# Substitutions in an antibody Fv against a carboxymuconolactone decarboxylase family protein

The target, a carboxymuconolactone decarboxylase family protein from Alphaproteobacteria: MTGFKIDAKARLSIELALTAGRRDPIFVRQQEKDAKALGMTGAEIDLARNGSSFDFQLSRAMALALSSNAENRERGMKAGLDAQACADIERIAASYINRSQLRSA

The starting Fv, with heavy (H:) and light (L:) chains each numbered sequentially: VH: QVQLQQSGPRLVRPSQTLSLTCAISGDSISESGYSWSWIRQSPSRGLEWLGRTDPNDPSRNKYAVSVESRITVNPDTSRNQFTLQLNSVTPEDTALYYCARGLALIDLPDIFFYWGQGTLVTVSS VL: QSALTQPASVSGSPGQSITISCTGTSSNVGRADNVHWYQQHPDKAPKVLLYEVSKRLSGVSSRFSGSKSGNTASLTISGLQAEDQADYHCQSLDSSDRTVFGGGTKLTVL

Backbone model:
């Protein structure tokens, strides 16, 4: 089974999924610029904002990030994410949740 | 696009504290996925990473061993900036100082896409 | 006394290929895809060329390539051009989550 690694492209794809509801055009444009610098296409960016990817393992990683529960963790592990990758994804998602609480609550 | 603008003194006396500020525009220091570092450069040492702050994940805050007893890197989210304080400076701290925005990675080095303009700081009597 | 060892200088003629090495340890360069490369022209801040050993940033010429074997990473520039004359820096991450740089390599195009 091929192991999944959170490289720069995967990390930014997960961030795109987590922040897809943001409406600040300055933030959105800068995030697109960062993604394109890593070689992401417009299609990859659009998919990531919808929580999916052409890469199945990355799609499962995004699902876990968007909803961190036992079912999504199990689906991720069946797709080839090891326990450390799942924990890292959950930590990324938790840091976003903290920002959302500060933003508008 | 994000820009980093540095400010601070260019001449500091030995034993004093070097204080530099990096002001950020075009992004918020509070956004997830990024880290904020100070990096200096001298002819004898090349590039030397000094430390980082990550306001969204303080467990990633870290300093280089060579300066860790003397350095503080602090975010100021209300002013959208971060600072370097380096205590007890000596002439060996004379260098060109950069601030940098990094794409924060796990078990890989942060990728520094955006740098400030650089501040040449001389430490002498 | 840089954490990573690079040659101080390398030279080549236009059209040639050159390689710049970056040697660390198993706790930094030898881990995973743990190396980035920066190009720095005079009086400018560094800019990233390659990340994760061999991946080019968008807009970077395919003449730039990267590889790693054991604890040594390599940056290769093929079809050398005058504008490639610059300083080149490697970056890694040590096992304590600290960024480390090489001492830098000055490339002279003859």
């Amino acid at each position: 089974m091929t192991g999944f690694k959170i490289d720069a492209k995967a990390r930014l794809s997960i961030e795109l999924a987590l922040t897809a509801g943001r409406r600040d055009p300055i933030f959105v444009r800068q995030q697109e610029k960062d993604a394109k610098a890593l070689g992401m296409t417009g299609a990859e960016i659009d998919l990531a904002r919808n929580g999916s990817s052409f890469d199945f393992q990355l799609s499962r990683a995004m699902a876990l990030a968007l909803s961190s529960n036992a079912e999504n963790r199990e689906r991720g592990m069946k797709a080839g994410l090891d326990a450390q990758a799942c924990a890292d994804i959950e930590r990324i998602a938790a840091s976003y949740i903290n920002r959302s609480q500060l933003r508008s609550a | 696009q994000v820009q980093l603008q540095q400010s601070g003194p260019r001449l500091v006396r030995p034993s004093q504290t070097l204080s530099l500020t990096c002001a950020i525009s075009g992004d918020s220091i509070s956004e997830s996925g990024y880290s904020w570092s100070w990096i200096r450069q001298s002819p004898s040492r090349g590039l030397e990473w000094l430390g980082r702050t990550d306001p969204n994940d303080p467990s990633r805050n870290k300093y280089a061993v060579s300066v860790e007893s003397r350095i503080t890197v602090n975010p100021d989210t209300s002013r959208n900036q971060f600072t370097l304080q380096l205590n007890s400076v000596t002439p060996e701290d004379t260098a060109l100082y950069y601030c940098a925005r990094g794409l924060a990675l796990i078990d890989l080095p942060d990728i520094f896409f955006y740098w400030g303009q650089g501040t040449l700081v001389t430490v002498s009597s | 006394q840089s954490a990573l060892t690079q040659p101080a200088s390398v030279s080549g003629s236009p059209g040639q290929s050159i390689t710049i090495s970056c040697t660390g340890t198993s706790s930094n360069v030898g881990r995973a895809d743990n190396v980035h490369w920066y190009q720095q022209h005079p009086d400018k801040a560094p800019k990233v060329l390659l990340y994760e050993v061999s991946k080019r940033l968008s807009g970077v010429s395919s003449r730039f390539s990267g590889s790693k074997s054991g604890n040594t990473a390599s940056l290769t520039i093929s079809g050398l051009q005058a504008e490639d004359q610059a300083d080149y820096h490697c970056q890694s991450l040590d096992s304590s989550d600290r960024t480390v740089f090489g001492g830098g390599t000055k490339l002279t195009v003859l």

Every structure and binding outcome here is predicted, not measured.

## H:F113L

H:Phe113, in CDR-H3, rests against target Leu38. What is the expected effect of H:F113L?

It is expected to enhance binding and is carried forward. The leucine only grazes target Asp34, so its contacts do not explain the gain.

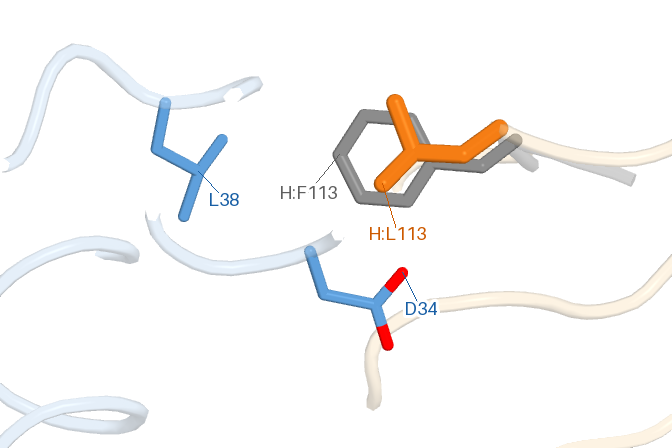
H:F113L near target Asp34 and Leu38, with the old side chain gray, the new one orange and target residues blue. In every panel, a dashed line is a polar contact in that particular model; a bond that most other predictions lack is treated as absent in the text.

## H:D107Y

H:Asp107, in CDR-H3, has no lasting target contact. Does H:D107Y weaken or strengthen binding?

Neither; predicted binding is steady, and the mutant is set aside. The tyrosine hydrogen-bonds to target Gln84 and Asp88 and leans on the latter, without evident benefit.

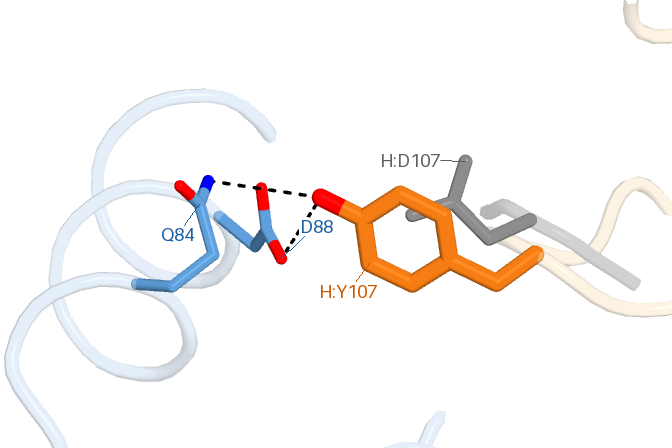
H:D107Y with target Gln84 and Asp88.

## H:S30L, L:Y51H and L:S58G

H:Ser30 (CDR-H1) hydrogen-bonds to target Arg99 and Arg103. Framework L:Tyr51 lies against target Ala8 and Leu38, bonding to the latter's backbone, while L:Ser58 (CDR-L2) touches target Ala37 and shares a backbone hydrogen bond with it. What do these substitutions do to complex formation?

They are predicted to leave it about unchanged and are not kept. H:Leu30 only brushes the arginines, but L:His51 still meets target Leu38, and L:Gly58 retains the backbone bond. Gains elsewhere, including H:Leu103 against target Leu12, may offset the losses.

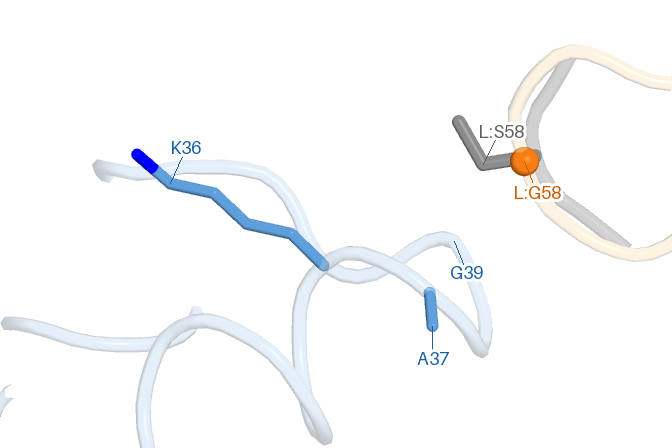
L:S58G with target Lys36, Ala37 and Gly39.

## L:S58D

With L:Ser58 sitting against target Ala37, is L:S58D a gain, a loss or neutral for binding?

Neutral, by prediction, so serine stays. Aspartate preserves both the packing and the backbone hydrogen bond. A bond between backbones probably makes this position tolerant of different side chains.

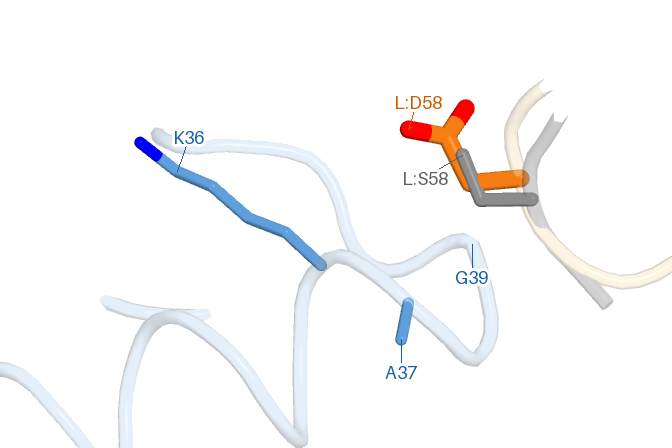
L:S58D with target Lys36, Ala37 and Gly39.

## H:S32N

H:Ser32, in CDR-H1, hydrogen-bonds to target Glu15. Does the H:S32N mutant bind more tightly than the best design so far?

No, it is predicted to bind about as tightly and is not adopted. Asparagine exchanges that bond for packing against target Tyr96, apparently an even trade.

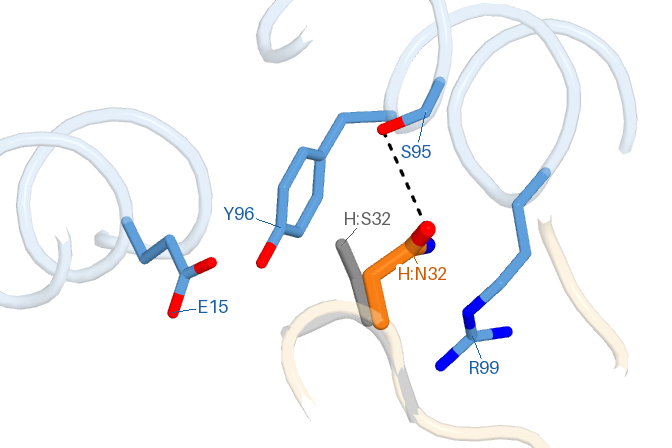
H:S32N with target Glu15, Ser95, Tyr96 and Arg99.

## L:L57A and L:D97G

L:Leu57 (CDR-L2) contacts target Ala37, while L:Asp97 (CDR-L3) has no stable target partner. Is complex formation favoured or disfavoured by this pair?

Favoured, in the prediction, and both substitutions are kept. L:Ala57 scarcely reaches the target, and L:Gly97 makes no lasting contact. Elsewhere, H:Tyr34 shifts its packing from target Asp34 to Glu15, adding a hydrogen bond, and H:Leu103 meets target Leu12. The heavy chain may settle better, though neither substitution can be credited alone.

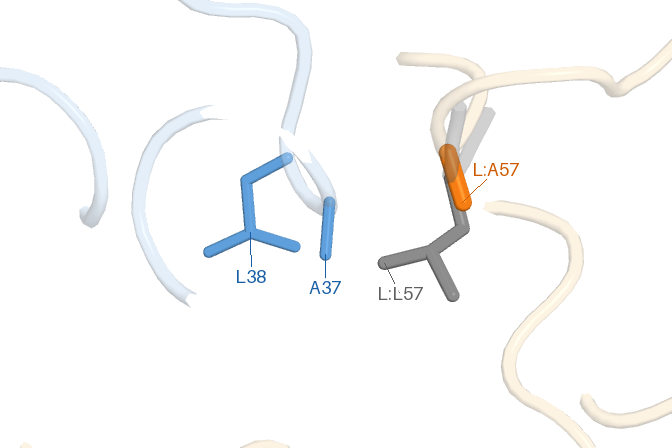
L:L57A with target Ala37 and Leu38.

## H:E31R and H:L105P

H:Glu31 (CDR-H1) forms a salt bridge with target Arg22 and rests on Phe27. H:Leu105 (CDR-H3) lies against target Ala8 and Arg11. What effect should these substitutions have?

They are expected to diminish binding greatly and are dropped. The binder shifts, H:Arg31 finds no stable partner, and H:Pro105 skims target Ser95 and Arg99. Hydrogen bonds to target Glu15 and Arg11 also vanish. Repulsion from target Arg22, a loop constrained by proline, or both could be responsible.

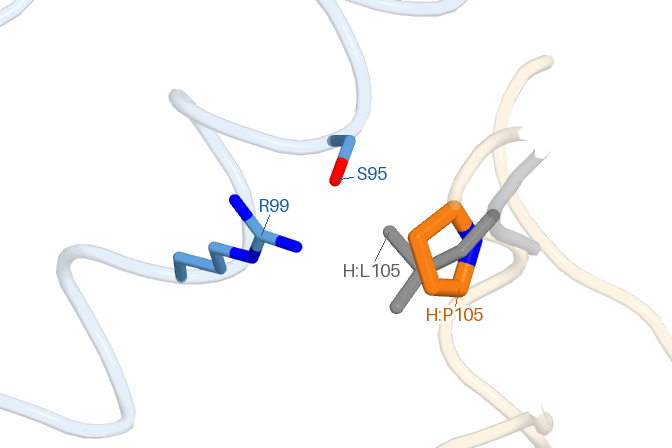
H:L105P with target Ser95 and Arg99.

## L:A32G

L:Ala32, in CDR-L1, makes no consistent target contact. Does L:A32G weaken or strengthen binding?

Neither; computed binding holds steady, and alanine stays. Glycine also lies away from the target, which probably explains why losing the methyl group matters little.

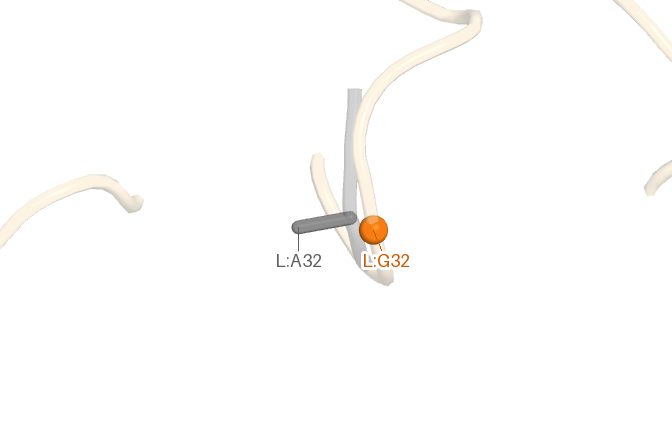
L:A32G, with no target residue close enough to draw.

## H:S30L and L:Y51K

H:Ser30 now lacks a stable contact, while L:Tyr51 still meets target Ala8 and Leu38. How is complex formation predicted to respond to this pair?

It is predicted to be disfavoured, so neither is kept. The H:Leu30 backbone bonds to target Arg99 and Arg103. L:Lys51 retains its packing and hydrogen bond with target Leu38 but loses Ala8. A charge may suit this nonpolar patch less than a ring does, although the two effects are not separated.

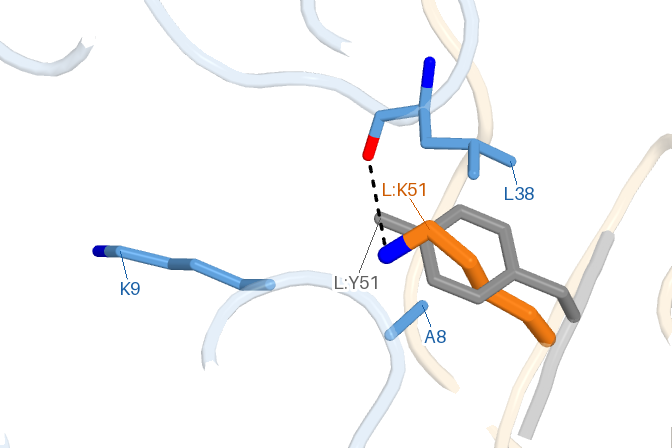
L:Y51K with target Ala8, Lys9 and Leu38.

## H:E31W and L:E52S

H:Glu31 pairs with target Arg22. L:Glu52 (CDR-L2) touches the like-charged target Asp7 and hydrogen-bonds to the Ala8 backbone. Is this mutant a gain, a loss or neutral?

A predicted loss, and it is set aside. Tryptophan covers target Ile26 and Phe27 but forms no salt bridge, serine hardly reaches target Asp7, and H:Tyr34 leaves target Glu15. The lost polar bonds seem to outweigh any added packing or relieved repulsion.

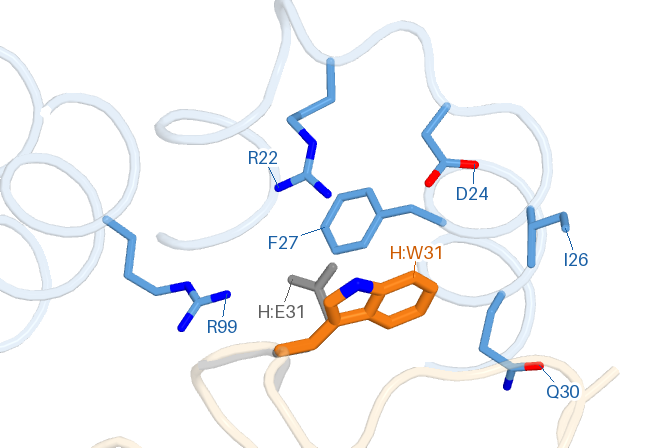
H:E31W with target Arg22, Ile26 and Phe27.

## H:G33D and L:E52H

The backbone of H:Gly33 (CDR-H1) hydrogen-bonds to target Arg11, and L:Glu52 bonds to target Ala8. Does this mutant bind more tightly than the best design so far?

No, it is predicted to bind far less tightly and is discarded. No reliable arrangement of the complex emerges, so new contacts are unknown. There may be no room for a side chain at H:33, or histidine may fail to replace the glutamate's bond.

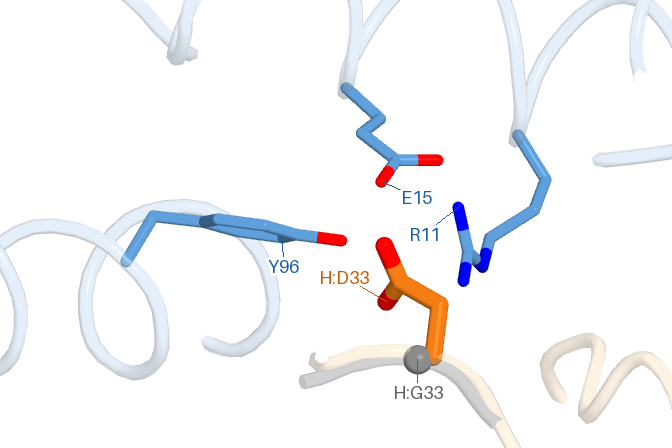
H:G33D with target Arg11, Glu15 and Tyr96.

## H:S32Y, H:G33Q and H:I111W

H:Ser32 now touches target Tyr96, H:Gly33 bonds to target Arg11, and H:Ile111 (CDR-H3) rests on target Leu38. Do these substitutions favour or disfavour complex formation?

They strongly disfavour it in the model, and none is kept. The binder cannot be placed with confidence. All three residues grow, so crowding is plausible, but its source is uncertain.

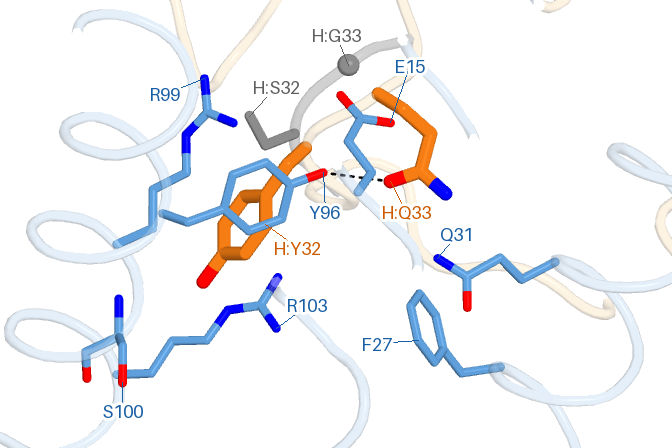
H:S32Y and H:G33Q with target residues including Glu15, Phe27, Tyr96 and Arg99.

## H:D57P and H:L113F

H:Asp57 (CDR-H2) currently has no lasting contact, while H:Leu113 now lies against target Ala37 and Leu38. What is the expected effect of this pair?

Essentially no effect on binding is expected, and the pair is not adopted. Proline meets target Arg91, Ile92 and Ser95, and the restored phenylalanine keeps leucine's partners. Since leucine ranks higher in the earlier comparison, proline may be compensating for the reversal.

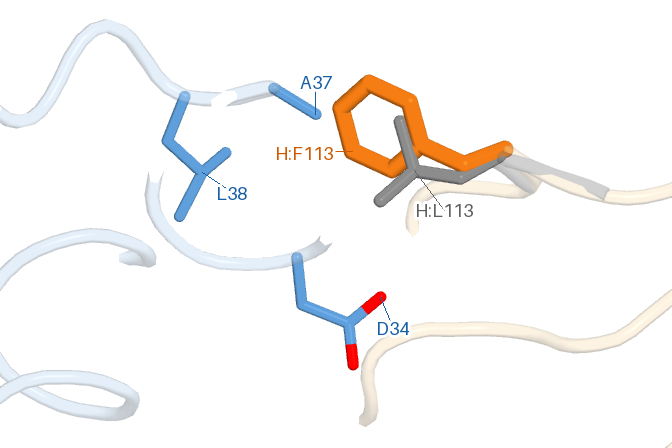
H:L113F with target Asp34, Ala37 and Leu38.

## H:Y34F, H:I111Q and H:Y114A

H:Tyr34 (CDR-H1) hydrogen-bonds to target Glu15 and Asp34, H:Tyr114 (CDR-H3) bonds to target Gln30 and Asp34, and H:Ile111 touches target Leu38. Do these substitutions weaken or strengthen binding?

They weaken predicted binding sharply and are dropped. No dependable complex is modelled. Removing both hydroxyls and placing a polar amide beside a leucine probably undermines several contacts at once.

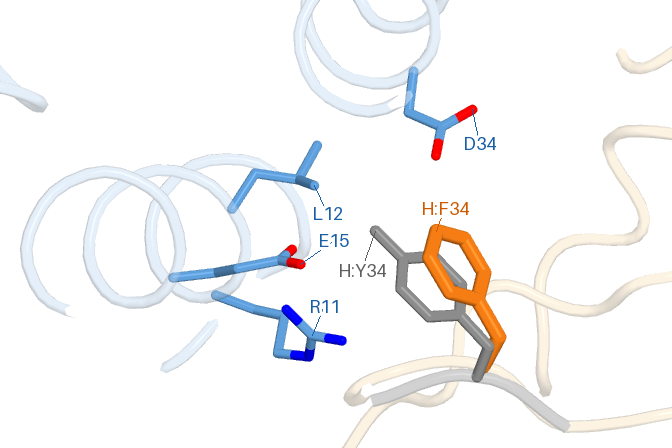
H:Y34F with target Arg11, Leu12, Glu15 and Asp34.

## H:S32I, H:I106V and L:Y51F

H:Ser32 touches target Tyr96, H:Ile106 (CDR-H3) meets target Asp88 and Ile92, and L:Tyr51 spans target Ala8 and Leu38. What do these substitutions do to complex formation?

It is predicted to be favoured, and all three are carried forward. H:Ile32 nestles against target Ser95, Tyr96 and Arg99, with a backbone hydrogen bond to Tyr96. H:Val106 retains only target Asp88, and L:Phe51 keeps the ring's packing without the hydroxyl's bond. Broader packing at H:32 may contribute, though no mutant isolates it.

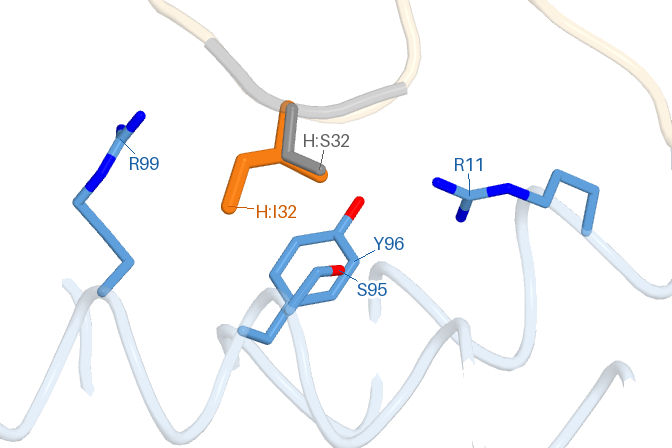
H:S32I with target Arg11, Ser95, Tyr96 and Arg99.

## H:S30F, H:I32L and L:E52R

The H:Ser30 backbone bonds to target Arg99, H:Ile32 lies along the same helix, and L:Glu52 contacts target Asp7 and Ala8. Is this mutant a gain, a loss or neutral?

A large predicted loss, so it is discarded. Although arginine might seem suited to target Asp7, no trustworthy binding arrangement appears. Its length, or the altered shapes in CDR-H1, may spoil the fit.

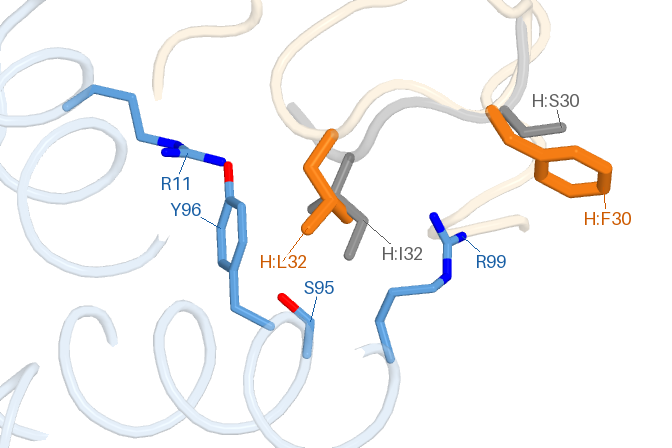
H:I32L and H:S30F with target Arg11, Ser95, Tyr96 and Arg99.

## H:R101L

H:Arg101, in CDR-H3, forms a salt bridge with target Asp34. Does the H:R101L mutant bind more tightly than the best design so far?

No, it is predicted to bind far less tightly, and arginine stays. The binder has no convincing placement. Leucine cannot pair with a carboxylate, which suggests that the salt bridge anchors the interface.

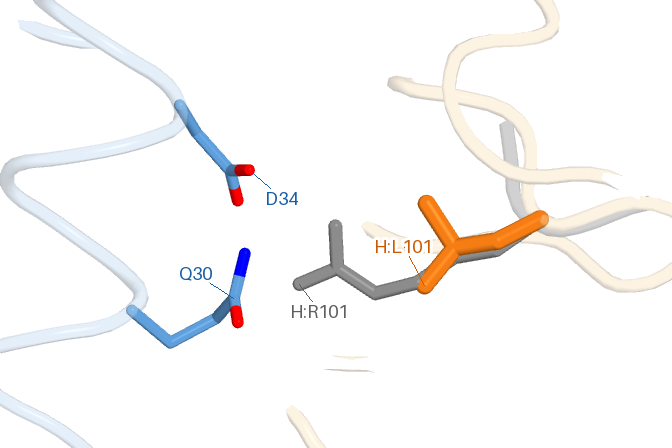
H:R101L with target Gln30 and Asp34.

## What does this target want from a binder?

The best design overall carries H:S32I, H:I106V, H:F113L, L:Y51F, L:L57A and L:D97G, and is predicted to bind far better than the start.

Its sequence: VH: QVQLQQSGPRLVRPSQTLSLTCAISGDSISEIGYSWSWIRQSPSRGLEWLGRTDPNDPSRNKYAVSVESRITVNPDTSRNQFTLQLNSVTPEDTALYYCARGLALVDLPDIFLYWGQGTLVTVSS VL: QSALTQPASVSGSPGQSITISCTGTSSNVGRADNVHWYQQHPDKAPKVLLFEVSKRASGVSSRFSGSKSGNTASLTISGLQAEDQADYHCQSLDSSGRTVFGGGTKLTVL

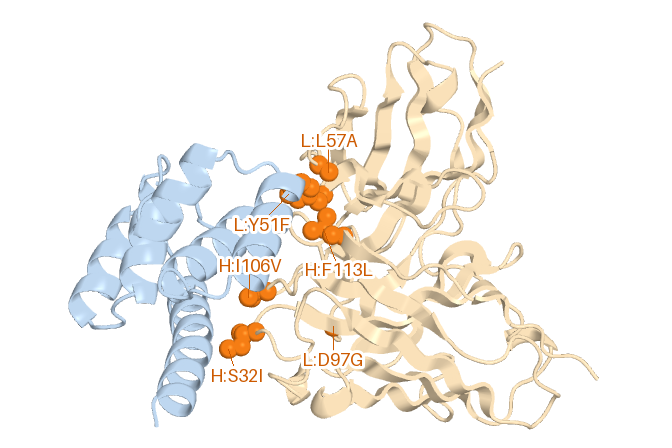
The final complex, with the target pale blue, the binder pale orange and side chains that differ from the start as orange spheres.

The predictions favour complementary charges: arginine at H:101 for target Asp34 and, less directly supported, glutamate at H:31 for target Arg22. They also favour hydrogen-bonding tyrosines, H:Tyr34 for target Glu15 and H:Tyr114 for target Gln30 and Asp34.

Nonpolar side chains at H:103, H:105, H:111, H:113 and L:51 cover the patch around target Ala8, Leu12 and Leu38, while isoleucine at H:32 fits beside target Tyr96. L:58 bonds through its backbone and tolerates change.

The predictions argue most directly against removing H:Arg101. On the evidence of combined substitutions, they also discourage enlarging H:Gly33, replacing H:Glu31 or L:Glu52, removing both hydroxyls from H:Tyr34 and H:Tyr114, and placing proline at H:105 or lysine at L:51.